# Antibody substitutions at a helical site on BlpT

The target is the helicase BlpT from Streptococcus, possibly a single domain of it: MNTVLFQARANRLIEDVLKAFQLDKRGTMDELRLEKHLQEILQVLNESTDINRLTIRLEKFYQNASFLIGLGDVQLSEATKRAWRAYDQFHYDQVKPKLLLHGNTRLG

The starting binder is an antibody Fv: VH: EVQLVESGGGLVQPGGSLRLSCAASGFTFSSYAMNWVRQAPGKGLEWVSWISEDGDRTYYADSVKGRFTISRDNAKNSLSLQMNSLRDEDTAVYYCARDIETEDKLGLDVWGQGTTVTVSS VL: DIQMTQSPSSVSASVGDRVTITCRASQGKYIVVAWYQQKPGKAPKFLIYANTELDSGVPSRFSGSGSGTDFTLTISSLQPEDFATYYCLQLNSRPFTFGGGTKVEIK

The site is mostly helical. Target Arg9 and Arg12 face CDR-H3, while Glu15, Asp16 and Lys19 meet CDR-L3 and CDR-H2. CDR-H2 also reaches target Arg82, and CDR-L1 covers a patch including Val4, Ala8 and the loop residues Ser48 and Thr49.

Antibody residues always carry VH or VL; all others belong to the target. Numbering runs sequentially along each chain. Each mutant is built on, and compared with, the best design so far, called the template. All structures and binding effects here come from computation, not from laboratory measurement.

## The charged surface around Arg12 and Arg82

What does VH D56G/VL R94Y do to the starting design?

Prediction: Predicted binding is weaker. VH Asp56 forms a salt bridge with Arg82, which glycine only grazes. In CDR-L3, tyrosine removes the like-charge pairing of VL Arg94 with Arg12, but trades a salt bridge to Asp16 for a backbone hydrogen bond to Lys19. Either lost charge pair could be responsible.

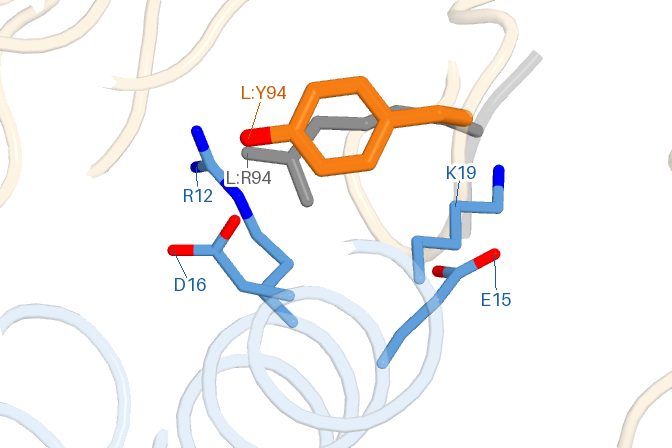
VL R94Y, with the old side chain gray, the new one orange, and target Arg12, Glu15, Asp16 and Lys19 blue. Dashes in these pictures mark polar contacts in a single prediction; the discussion ignores those that don't recur across predictions.

How does VH E101F, in CDR-H3, fare?

Prediction: This mutant is expected to be a far stronger binder, and it becomes the template. Glutamate makes salt bridges with Arg9 and Arg12; phenylalanine instead lies against those arginines and Leu13. VH Thr102 gains a backbone hydrogen bond to Arg9, although VL Ser93 loses its bond to Glu15. Arginine offers a flat head and a hydrocarbon stem as well as charge, so covering this patch may matter more than neutralizing it.

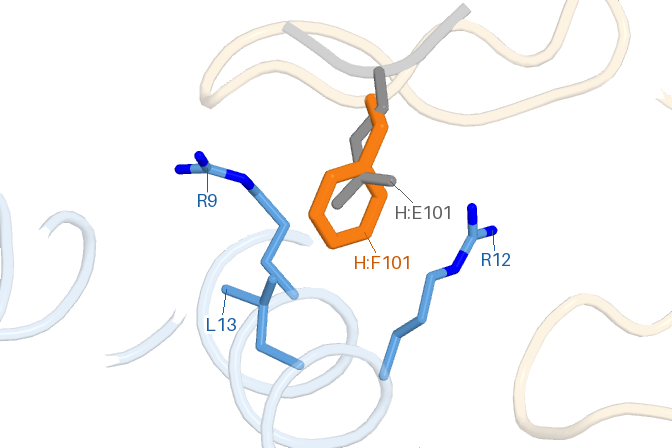
VH E101F beside target Arg9, Arg12 and Leu13.

What follows from VH F101I/VL S93G?

Prediction: The model makes this mutant much less likely to bind. It yields no reliable arrangement of the complex, so the new contacts are unknown. Branched isoleucine might fit poorly where the ring covers Arg9, Arg12 and Leu13. Alternatively, glycine might loosen CDR-L3, even though VL Ser93 hardly reaches Glu15.

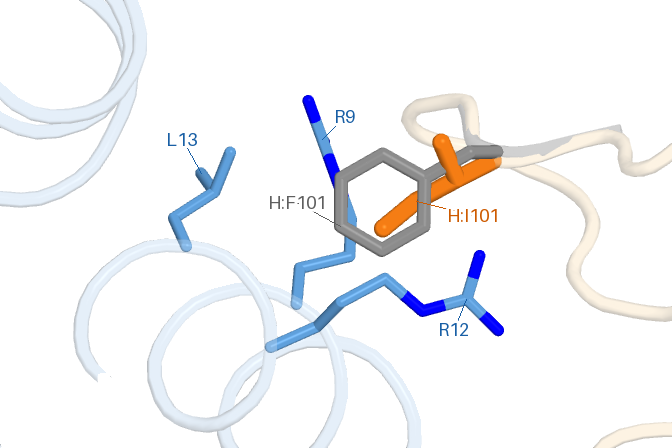
VH F101I with target Arg9, Arg12 and Leu13.

And VH D54A/F101L?

Prediction: Predicted affinity is about the same, and the template stays. Alanine keeps contact with Arg82 without the aspartate's salt bridge. Leucine still covers Arg9 and Arg12 but misses Leu13, while VL Phe96 gains contact with Arg12. An aromatic ring at VH 101 therefore seems dispensable, at least in this pairing.

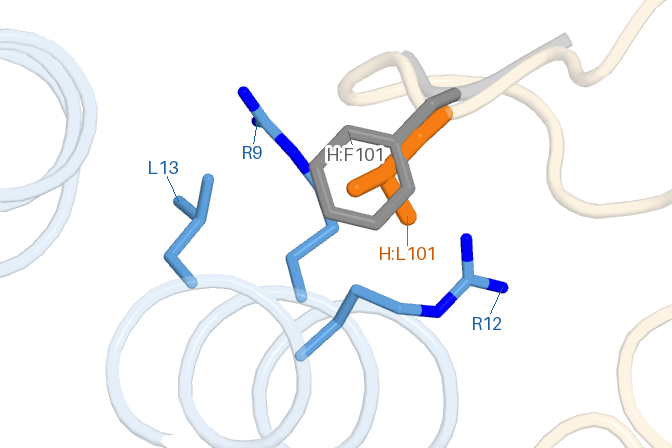
VH F101L near target Arg9, Arg12 and Leu13.

## CDR-H2 opposite Asp16

What is the effect of VH R57L/Y59K?

Prediction: The mutant is predicted to bind far worse, and the model cannot place it with confidence. In the template, VH Arg57 forms a salt bridge with Asp16, while VH Tyr59 hydrogen-bonds to Asp16 and rests on Lys19. Removing these side chains and bringing a positive charge toward Lys19 could each contribute.

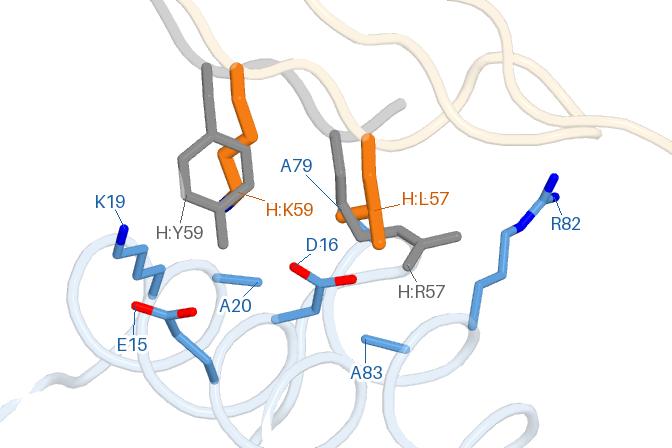
VH R57L/Y59K among target residues including Asp16, Lys19 and Ala83.

How does VH R57Y behave on its own?

Prediction: Predicted affinity is lower. Tyrosine touches Asp16 and Ala83 but cannot replace arginine's salt bridge to Asp16, and VH Asp54 sits less snugly against Arg82. The ring apparently gives too little in return for the lost charge pair.

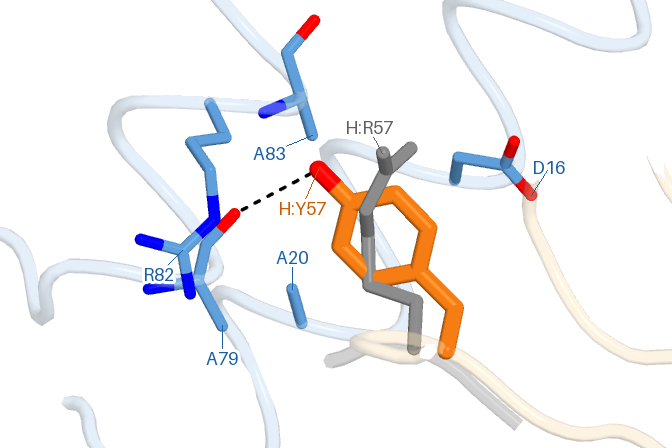
VH R57Y with target Asp16, Arg82 and Ala83.

## CDR-H3 and CDR-L3 along the helix

What happens with VH K105W?

Prediction: A weaker binder is expected. Lysine only brushes Leu5, and the much larger tryptophan does no more. Contacts appear elsewhere, including VH Glu103 with Met1 and VL Val32 with Leu5, so the contacts do not explain the decline.

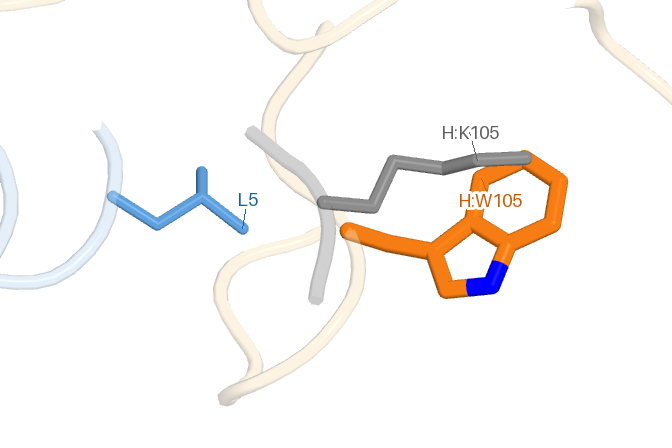
VH K105W beside target Leu5.

What does VL L91Y change?

Prediction: Predicted binding weakens. Leucine scarcely reaches Arg12, whereas tyrosine hydrogen-bonds to it. Meanwhile VH Leu106 gains contact with Arg9, and VH Thr102 loses its backbone bond to that residue. The added bulk may disturb the seating of CDR-H3 by more than the new bond repays.

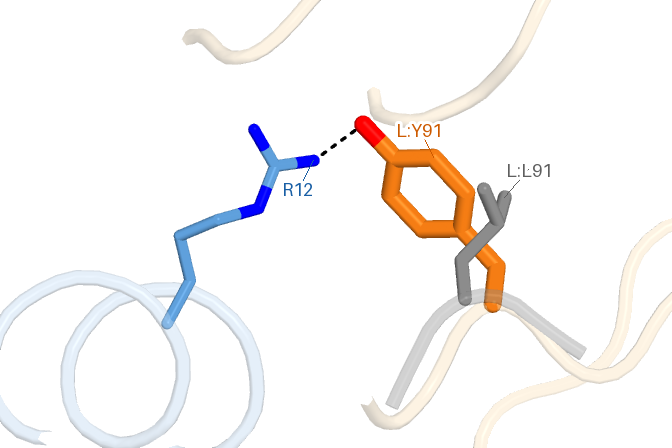
VL L91Y beside target Arg12.

How does VH F101E/VL R94F compare with the template?

Prediction: Its predicted affinity is much lower. Glutamate recovers the salt bridges to Arg9 and Arg12 but gives up Leu13. At VL 94, phenylalanine offers a backbone bond to Lys19 in place of arginine's salt bridges to Glu15 and Asp16. The backbone bonds from VH Thr102 to Arg9 and VL Asn92 to Asn11 also disappear. Undoing VH E101F probably costs much, given its effect alone; the share of VL R94F is unknown.

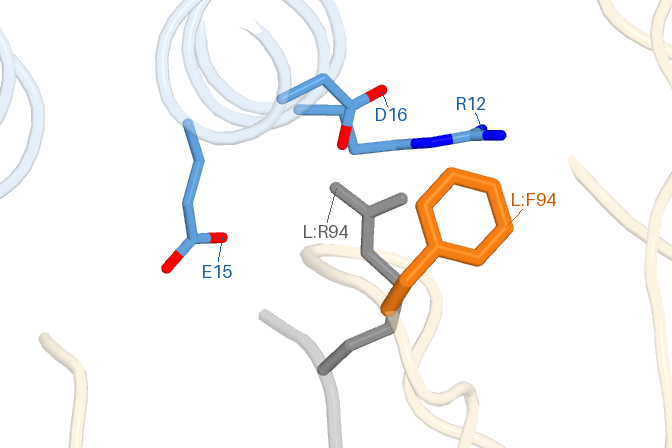
VL R94F with target Arg12, Glu15 and Asp16.

What comes of VL S93T?

Prediction: Predicted binding is essentially unchanged, and serine is kept. Threonine hydrogen-bonds to Glu15, which serine only skims. Such a bond may bring little because it replaces bonds to water.

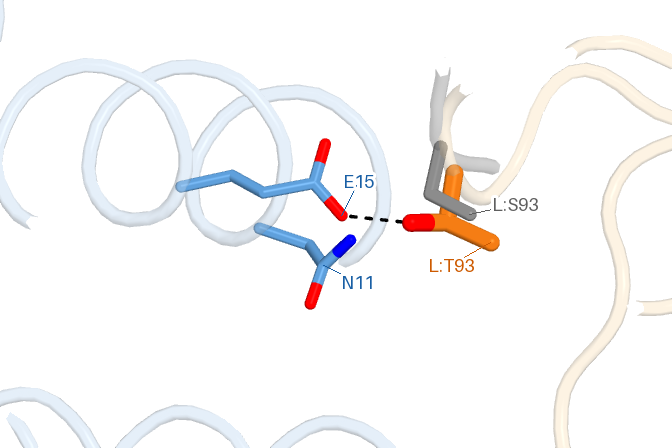
VL S93T near target Asn11 and Glu15.

What about VH E103Y?

Prediction: This mutant is expected to bind about as well as the template, which stays. Glutamate's hydrogen bond to Gln94 gives way to tyrosine lying against Met1 and Gln94, apparently an even exchange.

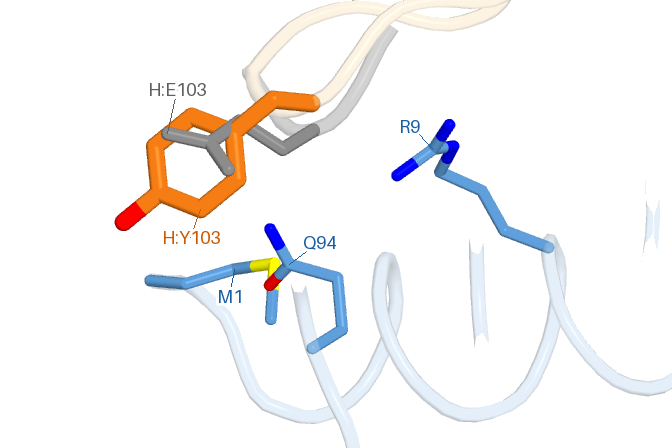
VH E103Y with target Met1, Arg9 and Gln94.

## The stretch from Asn11 to Ala20 and its neighbours

Does VL N92H alter the outlook?

Prediction: By the model, binding is about equally likely, and the substitution is not retained. Histidine keeps asparagine's backbone hydrogen bond to Asn11, an interaction that needs no particular side chain. VL Ser93 regains its bond to Glu15 without evident benefit.

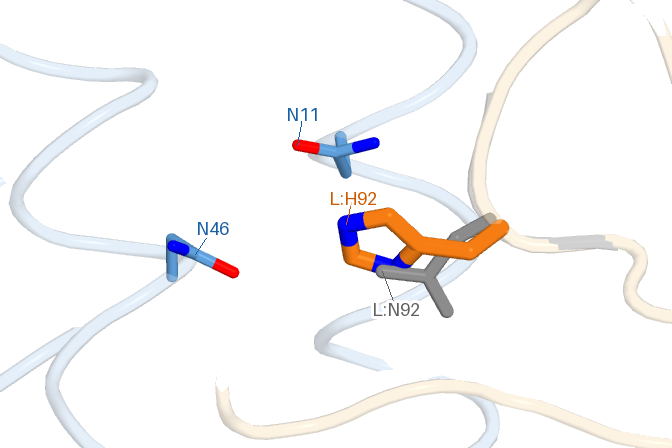
VL N92H near target Asn11 and Asn46.

What results from VL A50I/R94L?

Prediction: Predicted affinity holds roughly level, so the template is unchanged. In CDR-L2, alanine sits against Leu5, whereas isoleucine only grazes Asn2 and Leu5. Leucine at VL 94 loses the salt bridges to Glu15 and Asp16, but contacts Lys19 and makes a backbone bond to Glu15. Relief of repulsion from Arg12, with added CDR-H2 contacts to Asp16 and Ala79, may compensate.

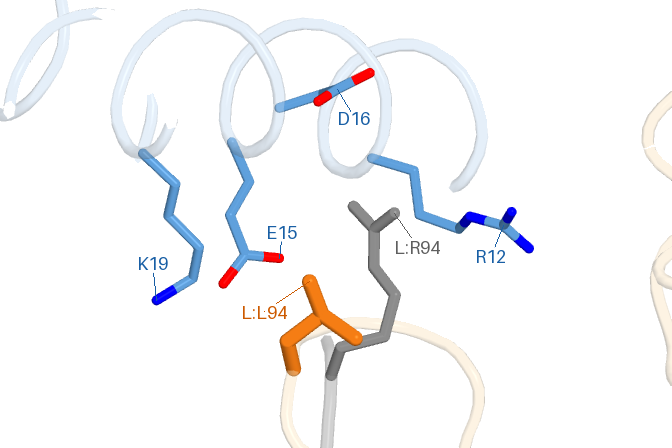
VL R94L among target Arg12, Glu15, Asp16 and Lys19.

How does VH R57I/VL N92F fare?

Prediction: The mutant is predicted to bind better and becomes the template. Isoleucine gives up arginine's salt bridge to Asp16 and its contact with Ala83, nestling instead against Asp16, Lys19 and Ala20. Phenylalanine preserves the backbone bond to Asn11 and spreads over Gln7, Ala8, Asn11 and Asn46. VL Ser93 and VL Arg94 also gain hydrogen bonds to Glu15. Broader packing plausibly explains the gain, but neither substitution is tested alone.

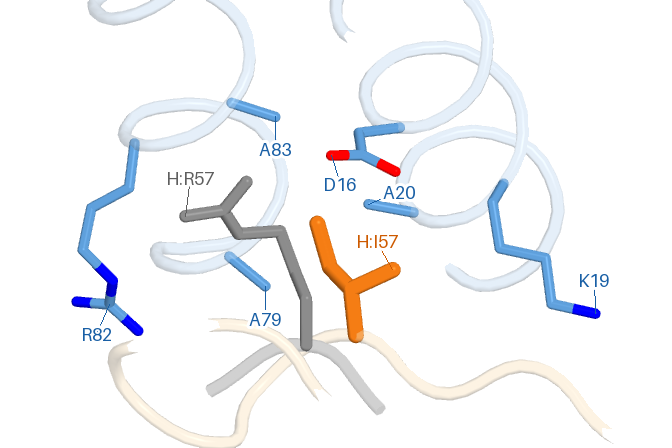
VH R57I with target residues including Asp16, Lys19, Ala20 and Ala83.

What does VH F101H/VL F92H do?

Prediction: Predicted binding is weaker than the template's. VH His101 still meets Arg9 and Arg12 but not Leu13, and VH Thr102 loses its backbone bond to Arg9. VL His92 keeps the bond to Asn11 and adds a hydrogen bond to Asn46, yet lacks phenylalanine's broad contact. A smaller, more polar ring seems to cover one or both patches less well.

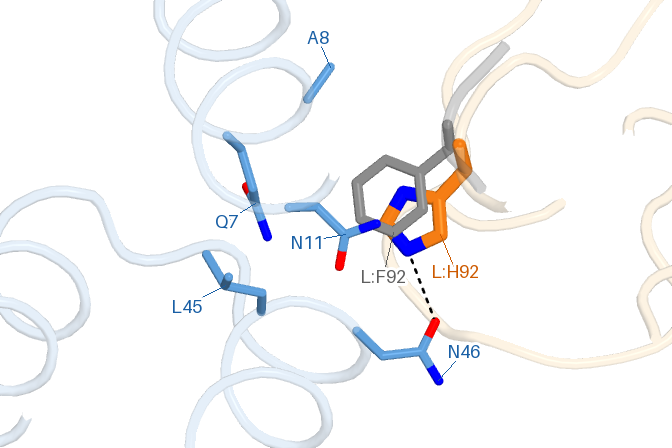
VL F92H near target Gln7, Ala8, Asn11 and Asn46.

## What the BlpT surface favors

The best design overall carries VH E101F/R57I and VL N92F. Its interface is modelled with confidence, and its predicted binding is far stronger than that of the start.

Its sequence is: VH: EVQLVESGGGLVQPGGSLRLSCAASGFTFSSYAMNWVRQAPGKGLEWVSWISEDGDITYYADSVKGRFTISRDNAKNSLSLQMNSLRDEDTAVYYCARDIFTEDKLGLDVWGQGTTVTVSS VL: DIQMTQSPSSVSASVGDRVTITCRASQGKYIVVAWYQQKPGKAPKFLIYANTELDSGVPSRFSGSGSGTDFTLTISSLQPEDFATYYCLQLFSRPFTFGGGTKVEIK

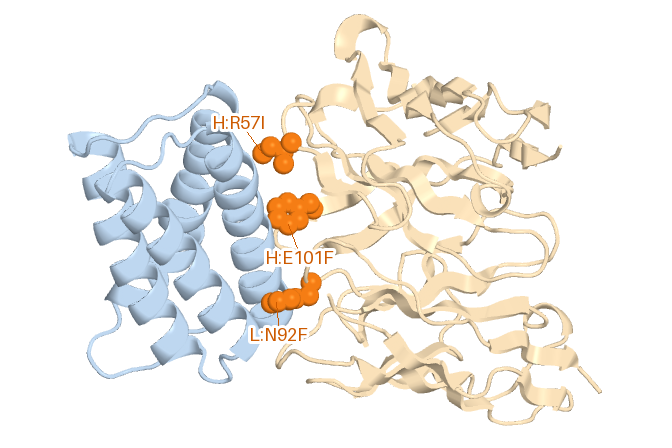
The whole final complex, with the target pale blue, the binder pale orange, and side chains that differ from the start as orange spheres.

The predictions favor nonpolar cover on this charged helix. The clearest case is phenylalanine at VH 101, over Arg9, Arg12 and Leu13, with leucine tolerated in one pairing. They also favor, as a pair, isoleucine at VH 57 beside Lys19 and Ala20 and phenylalanine at VL 92 over Ala8 and Asn11.

Polar contacts surround these patches: VH Asp99 with Arg12, VH Asp54 and VH Asp56 with Arg82, VH Tyr59 with Asp16, and VL Arg94 with Glu15 and Asp16. Of these, VH Asp54 and VL Arg94 appear replaceable in some combinations.

The predictions disfavor glutamate at VH 101, tyrosine at VH 57 or VL 91, and tryptophan at VH 105. Paired substitutions also suggest caution with isoleucine at VH 101, glycine at VH 56 or VL 93, lysine at VH 59, aromatic rings at VL 94, and histidines replacing the phenylalanines at VH 101 and VL 92. At this site, an added hydrogen bond or salt bridge is not by itself a reason to expect stronger binding.